# Varying a minibinder against a Hymenobacteraceae carrier domain-containing protein

The target is a carrier domain-containing protein from Hymenobacteraceae.

Target sequence: MHSYTNRLRYDVACLISDLKHIETFQLLRKPQLEQHGLELLDVVDIILEVEKKYGVEITDDLPVFTIHDFAHIIEVQSLRQAS

Starting binder: QEEEEEVELLEELLEVLEEIEEDEDFEELREEIIEAIDAIKSGEGADDLFELIYPILRKVLKKLFKHGKKSKKIRRKLERIFKKFRKIRKKKQQ

Predicted complex (target, then binder):
Amino acid sequence: MHSYTNRLRYDVACLISDLKHIETFQLLRKPQLEQHGLELLDVVDIILEVEKKYGVEITDDLPVFTIHDFAHIIEVQSLRQAS
Amino acid sequence: QEEEEEVELLEELLEVLEEIEEDEDFEELREEIIEAIDAIKSGEGADDLFELIYPILRKVLKKLFKHGKKSKKIRRKLERIFKKFRKIRKKKQQ
Repeated sequence: MHSYTNRLRYDVACLISDLKHIETFQLLRKPQLEQHGLELLDVVDIILEVEKKYGVEITDDLPVFTIHDFAHIIEVQSLRQAS
Repeated sequence: QEEEEEVELLEELLEVLEEIEEDEDFEELREEIIEAIDAIKSGEGADDLFELIYPILRKVLKKLFKHGKKSKKIRRKLERIFKKFRKIRKKKQQ
């Protein structure tokens, strides 16, 4: 019952694919960013792009280890505000 | 020991912030790093590494990149610090 979350996962995977040149389907199969050689610096690049695209704020207390984590943040904060 | 390595990591992070020209946005981060150093020295639990240091590293990186402070030199120093963080984390779990 998380079809919106699955849609967000796909969108986030596409965003990361464009930003870091990793194929989208690989990101969907292995949602742990570390499995693709993405380190903290890469993750921060992704954080900023997600904040910009979706108008969300990803604070340091929010986990961002997986595509699911990003999708969850976007889902929760998008319900509070439209960006 | 582990506490000394954690303090050294945070002190290296302070050095990165010092290389950036004066910016009030980073004073709060410096204070957070100093508080984390104090917490480590006071004997906070071994399981706090991920909850104490990692958010600080992430917050520092985010602030640096948001304010356009992404020089190759700074990024390389931060990557070195993050490698050290991973090594400390692995040792602590053993």

All structures and mutation effects described here were inferred from computer predictions, not measured.

## Along the binder's third helix

For the K62L variant, the predicted strength of binding shrank. In the starting design, the first incumbent, K62 lay against target I47 and L48, formed a salt bridge with E51 and hydrogen-bonded to the backbone of I58. Leucine can make neither polar bond, which may explain why the variant had no reliable pose.

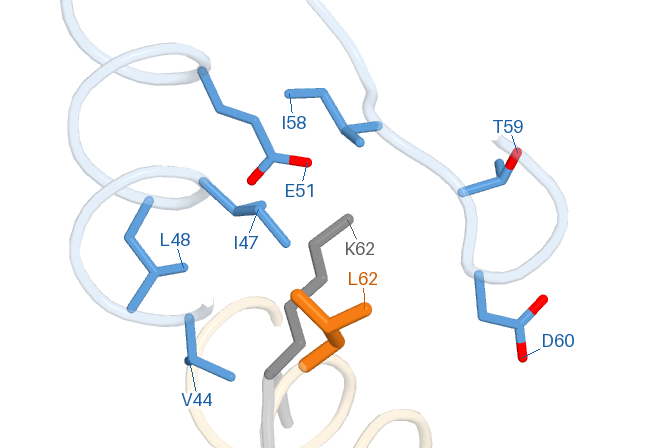
The K62L site near target I47, L48, E51 and I58, with the old side chain in gray, the new one in orange and target residues in blue. Dashes in these pictures mark polar contacts in a single prediction; some don't hold up in repeat predictions, and the text doesn't count them.

In the model, F50L appeared to leave the binder no better or worse at binding. Neither side chain made steady contact with the target from this part of helix 3, and the incumbent stayed.

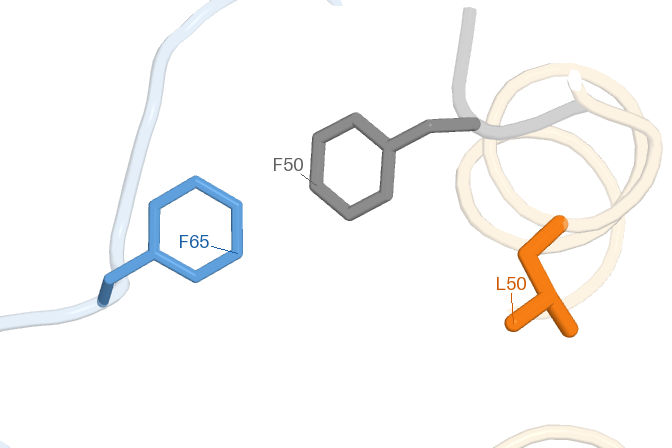
The binder's F50L mutation beside target F65.

Engineered into the incumbent, L61I tightened predicted binding and was carried forward. Isoleucine touched the same hydrophobic target residues as leucine, L40, L41 and V44, while the binder's K62 gained contact with V44. Isoleucine branches closer to the backbone, so the gain plausibly came from a better fit to the same surface.

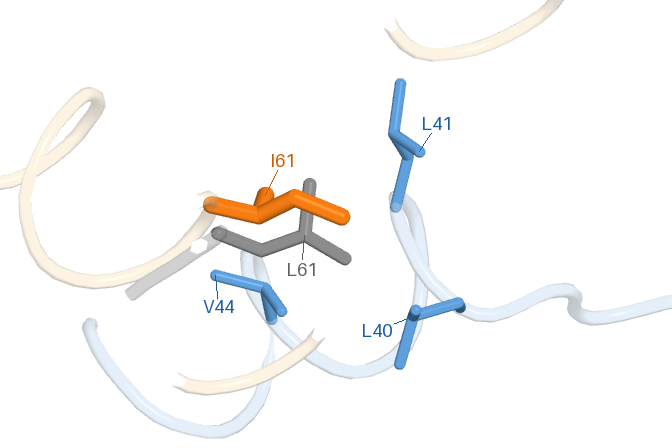
L61I with target L40, L41 and V44.

Applied to this new incumbent, K62A was predicted to be highly detrimental to binding. Alanine lacks both the long chain that rested on target V44, I47 and L48 and the amine that bonded to E51 and I58. No convincing pose emerged, suggesting that the interface depended on this lysine.

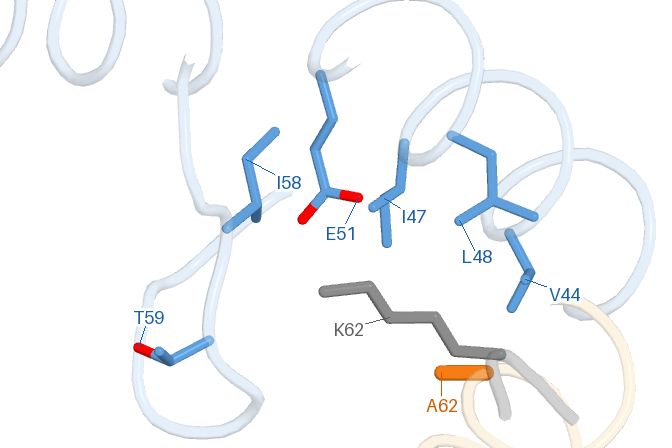
K62A with target V44, I47, L48, E51 and I58.

With the incumbent as the baseline, Y54W lowered computed affinity. Tryptophan still touched target L40, as tyrosine had. One turn along the helix, however, the binder's R58 gained a hydrogen bond to the backbone of target D60 and lost its packing against L40, I47 and V64. The larger ring may have disturbed that arginine's seat.

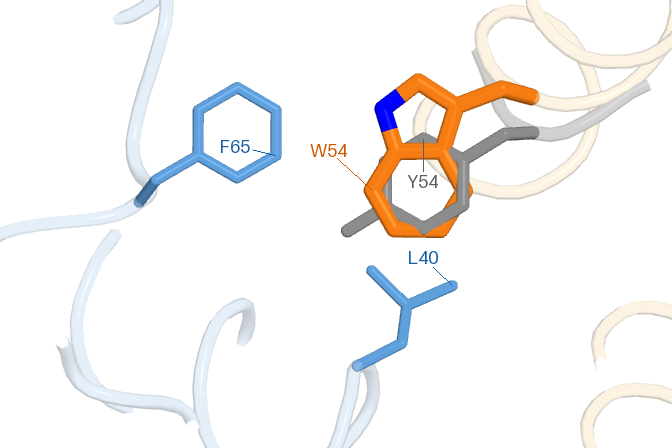
Y54W beside target L40 and F65.

For the K59Y variant, binding weakened in the prediction. The binder's K59 had rested against D60, in a target loop, and formed a salt bridge with it. Uncharged tyrosine cannot replace that pairing, and the model could not place the variant with confidence.

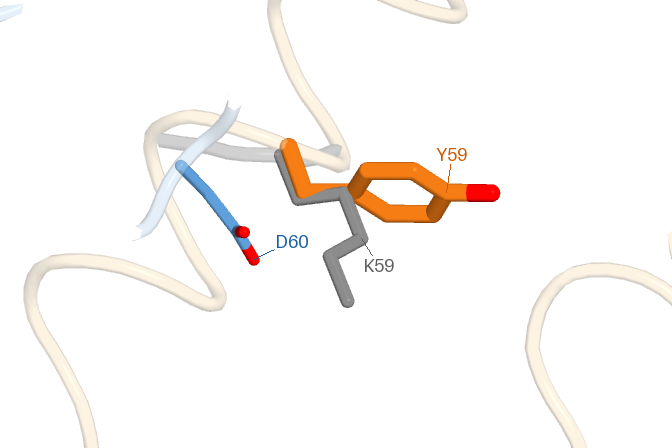
K59Y next to target D60.

In the model, K62F appeared to make the binder worse at binding. The ring touched target V44, I47, T59 and D60, while the binder's K66 took over the bonds to E51 and the I58 backbone. The rescue seemed incomplete, as binder R58 lost its contacts with I47 and D60 and its hydrogen bond to the T59 backbone.

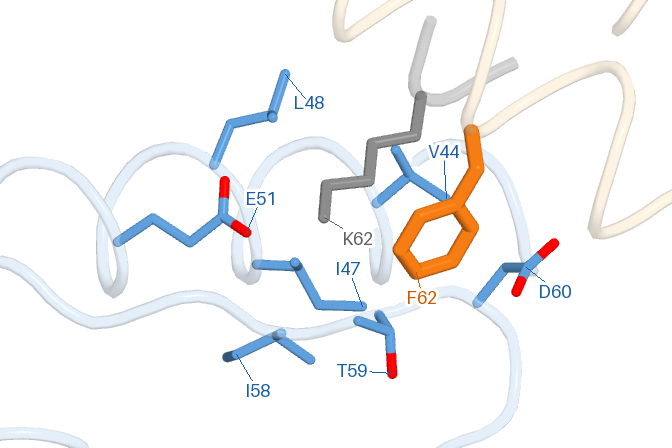
K62F among target V44, I47, E51, T59 and D60.

Introduced into the incumbent, K66L loosened modelled binding. Lysine at this helix 3 position had only grazed target L48 and E51. Leucine packed against L48, and binder Y54 gained contact with target F65, so the added contacts do not explain the decline. Losing a positive charge near E51 may have outweighed them.

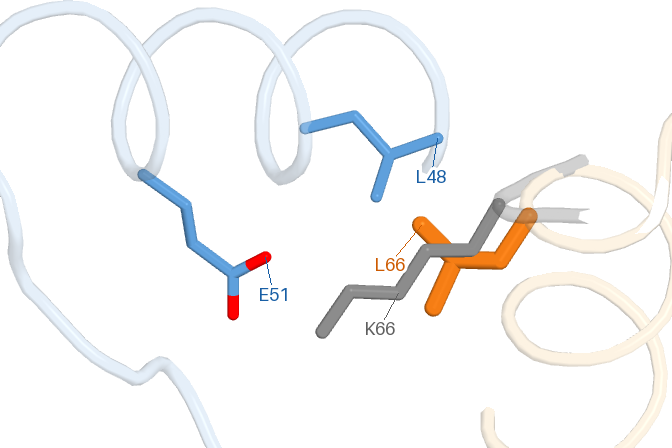
K66L with target L48 and E51.

R58L was predicted to be very damaging to this binder's hold on the target. The arginine had packed against target L40, I47, D60 and V64 while hydrogen-bonding to the backbone of T59 and L62. Leucine is shorter and has no side-chain hydrogen-bond donors, a likely reason that no dependable pose was found.

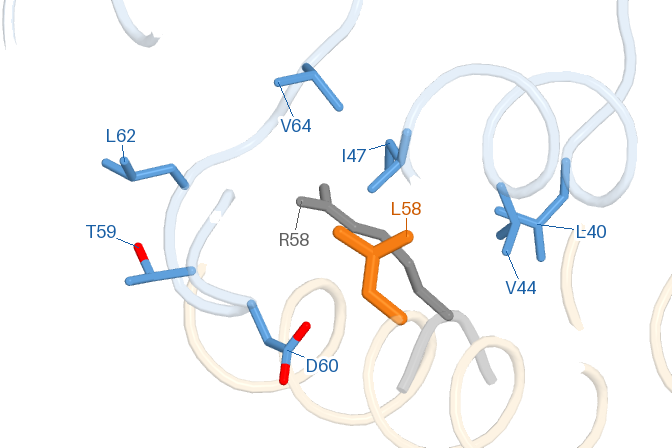
R58L among target L40, I47, T59, D60, L62 and V64.

## The fourth helix near target E39

Relative to the incumbent, F82H raised predicted affinity, and the variant became the incumbent. Phenylalanine had touched target E39 and L40, whereas histidine kept only L40. A smaller, more polar ring may suit a site beside a glutamate, although no new bond appeared to account for the gain.

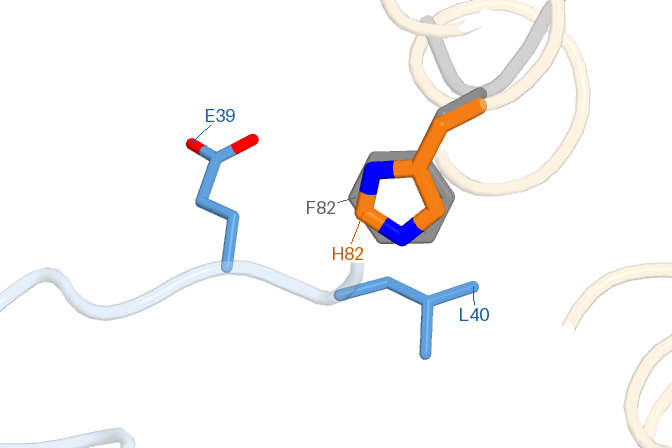
F82H beside target E39 and L40.

For the K83E variant, the computed strength of binding persisted. Neither residue engaged the target steadily, which probably explains why reversing the charge mattered so little. The mutation was not kept.

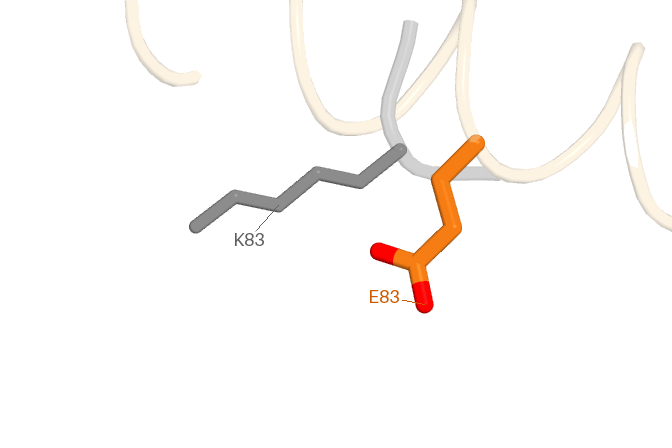
The K83E site, with no target residue close enough to draw.

## Helix 3 opposite target D60 and E51

In the model, K59I appeared to leave the binder much worse at binding. Isoleucine scarcely reached target D60, where lysine had supplied both packing and a salt bridge. Together with K59Y, this suggested that the position needed a positive charge on a long side chain.

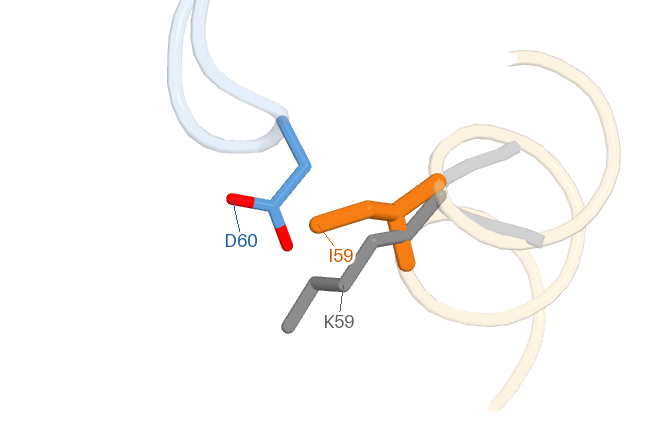
K59I next to target D60.

Built into the incumbent, K62W sharply loosened predicted binding and left no trustworthy pose. Tryptophan offers ample hydrophobic surface for target V44, I47 and L48, but no charge for E51. Replacements both small and large had now fared worse, pointing to lysine's combination of a slender chain and a charged tip.

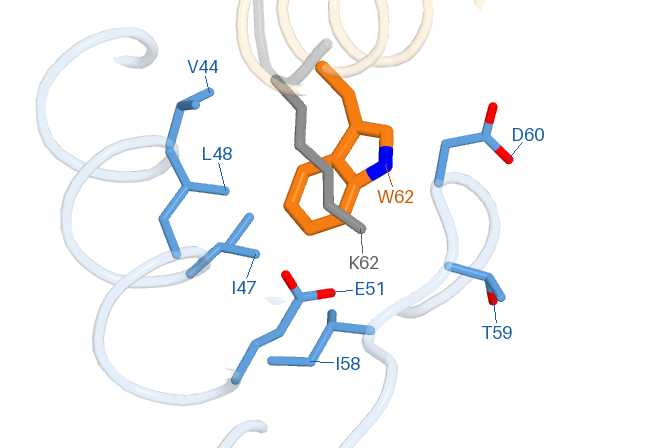
K62W among target V44, I47, L48, E51 and I58.

## Helix 4 and the preceding loop

Applied to the incumbent, L78Y was predicted to be strongly detrimental to binding. Tyrosine kept leucine's contact with target L41, and binder H82 gained hydrogen bonds to E39 and the L40 backbone. However, the binder's K62 lost contact with target V44, its F65 came away from D45, and its R75 lost a salt bridge to D45. The bulkier side chain may have shifted the binder against that target helix.

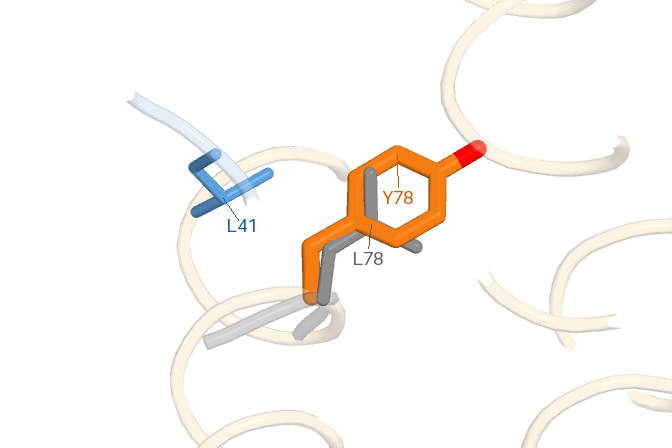
L78Y beside target L41.

Measured against the incumbent in the model, K70E greatly lowered affinity. This loop lysine had only brushed target D45, and glutamate made no steady contact. So small a contact hardly explains the drop, but electrostatics act at a distance, and the acidic target surface may have repelled the new negative charge.

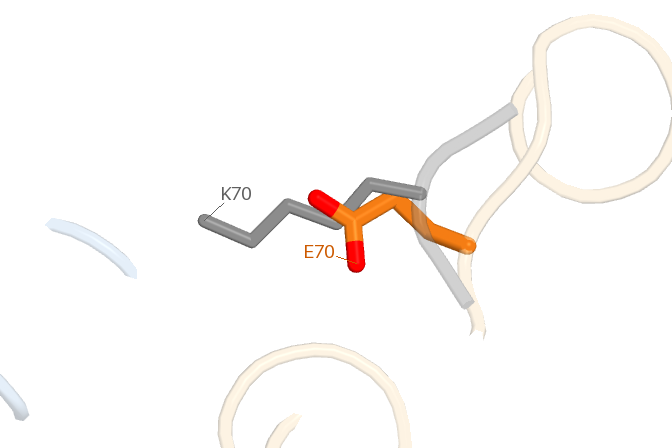
The K70E site, with the old binder laid onto the new pose and no target residue close enough to draw.

## Helix 3 and the target's loop around D60

For the P55R variant, the predicted strength of binding grew, making it the incumbent. Proline had made only glancing contact with target D60, whereas arginine packed against D60 and D61 and formed a salt bridge with D60. Binder F50 lost contact with target F65, and binder L57 with target L40, but the charge pairing apparently outweighed this. Removing a proline may also have steadied the helix.

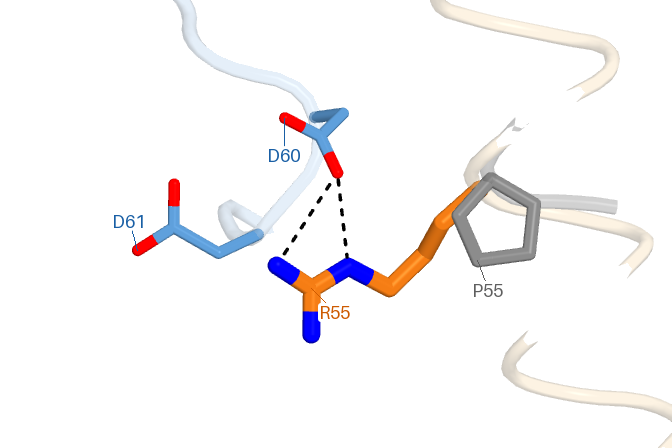
P55R with target D60 and D61.

Tried again with R55 present, R58L appeared in the model to leave the binder far worse at binding. Leucine touched only target D60, giving up the packing on L40, I47 and V64 and the backbone hydrogen bonds to T59 and L62. Binder L57 regained contact with L40, but neither that nor the nearby arginine seemed able to compensate.

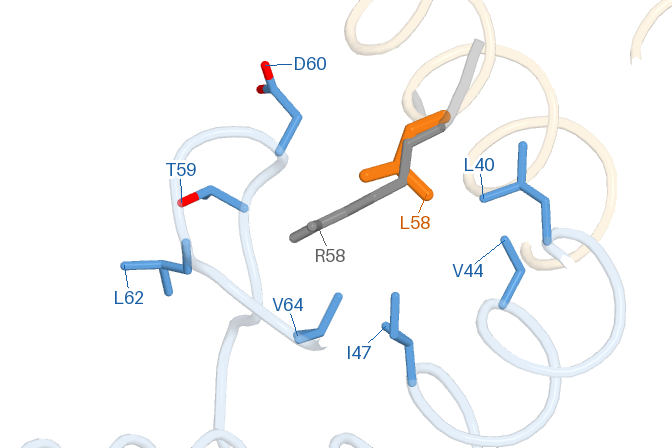
R58L in the R55 background, among target L40, I47, T59, D60, L62 and V64.

## Positions 74 and 20 of the binder

Engineered into the incumbent, I74L preserved predicted binding. Neither isomer made lasting contact with the target from this helix 4 position, and the incumbent was retained.

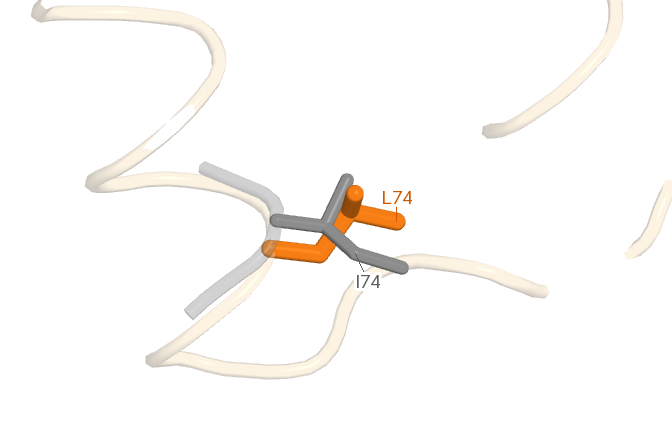
The I74L site, with no target residue near enough to show.

I20V was predicted to be neutral for binding and was not adopted. This loop position had no steady target contact with either residue. Binder L57 picked up a contact with target L40, without an evident benefit.

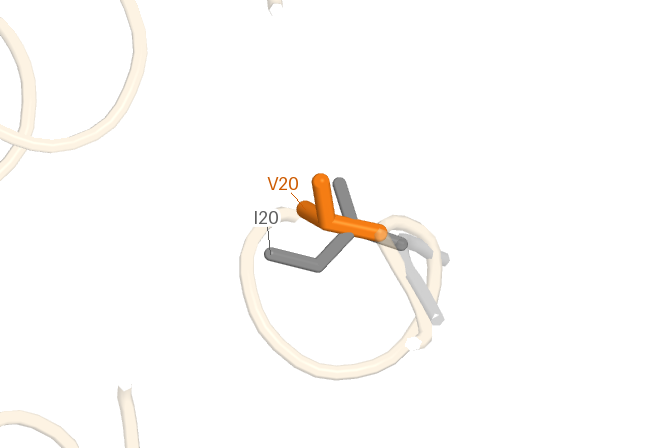
The I20V site, with no target residue near enough to show.

## The resulting complex

The best design carried L61I, F82H and P55R. It had a confidently modelled interface and was predicted to bind far better than the starting design.

Final binder: QEEEEEVELLEELLEVLEEIEEDEDFEELREEIIEAIDAIKSGEGADDLFELIYRILRKVIKKLFKHGKKSKKIRRKLERIHKKFRKIRKKKQQ

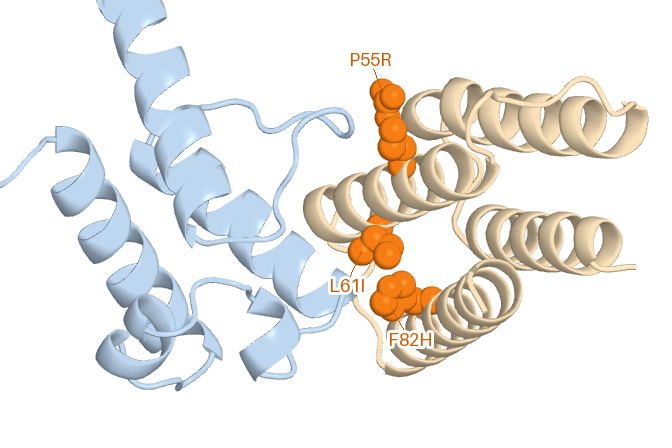
The whole final complex, with the target in pale blue, the binder in pale orange and side chains that differ from the start as orange spheres.

## What the target wants from a binder

The predictions favor a snug hydrophobic fit over target L40, L41 and V44. Isoleucine suited binder position 61 better than leucine, with Y54, F65 and L78 packing around it. Histidine was preferred to phenylalanine at position 82, beside L40 and E39. On the same helix, R75 and E79 touched L41 and R86 paired with E39, though these were never varied.

Around that patch, the predictions favor long, positively charged side chains. Binder R58 and K62 each combined hydrophobic packing with hydrogen bonding to the target's backbone, and K62 also paired with E51. R55 and K59 both formed salt bridges with target D60. Even the lightly engaged K66 and K70 were better left as lysines.

The predictions argue against hydrophobic replacements at binder positions 58, 59, 62 and 66, bulkier side chains at 54 and 78, and a negative charge at 70. The mutations at 20, 50, 74 and 83, which made no steady target contact, had little effect.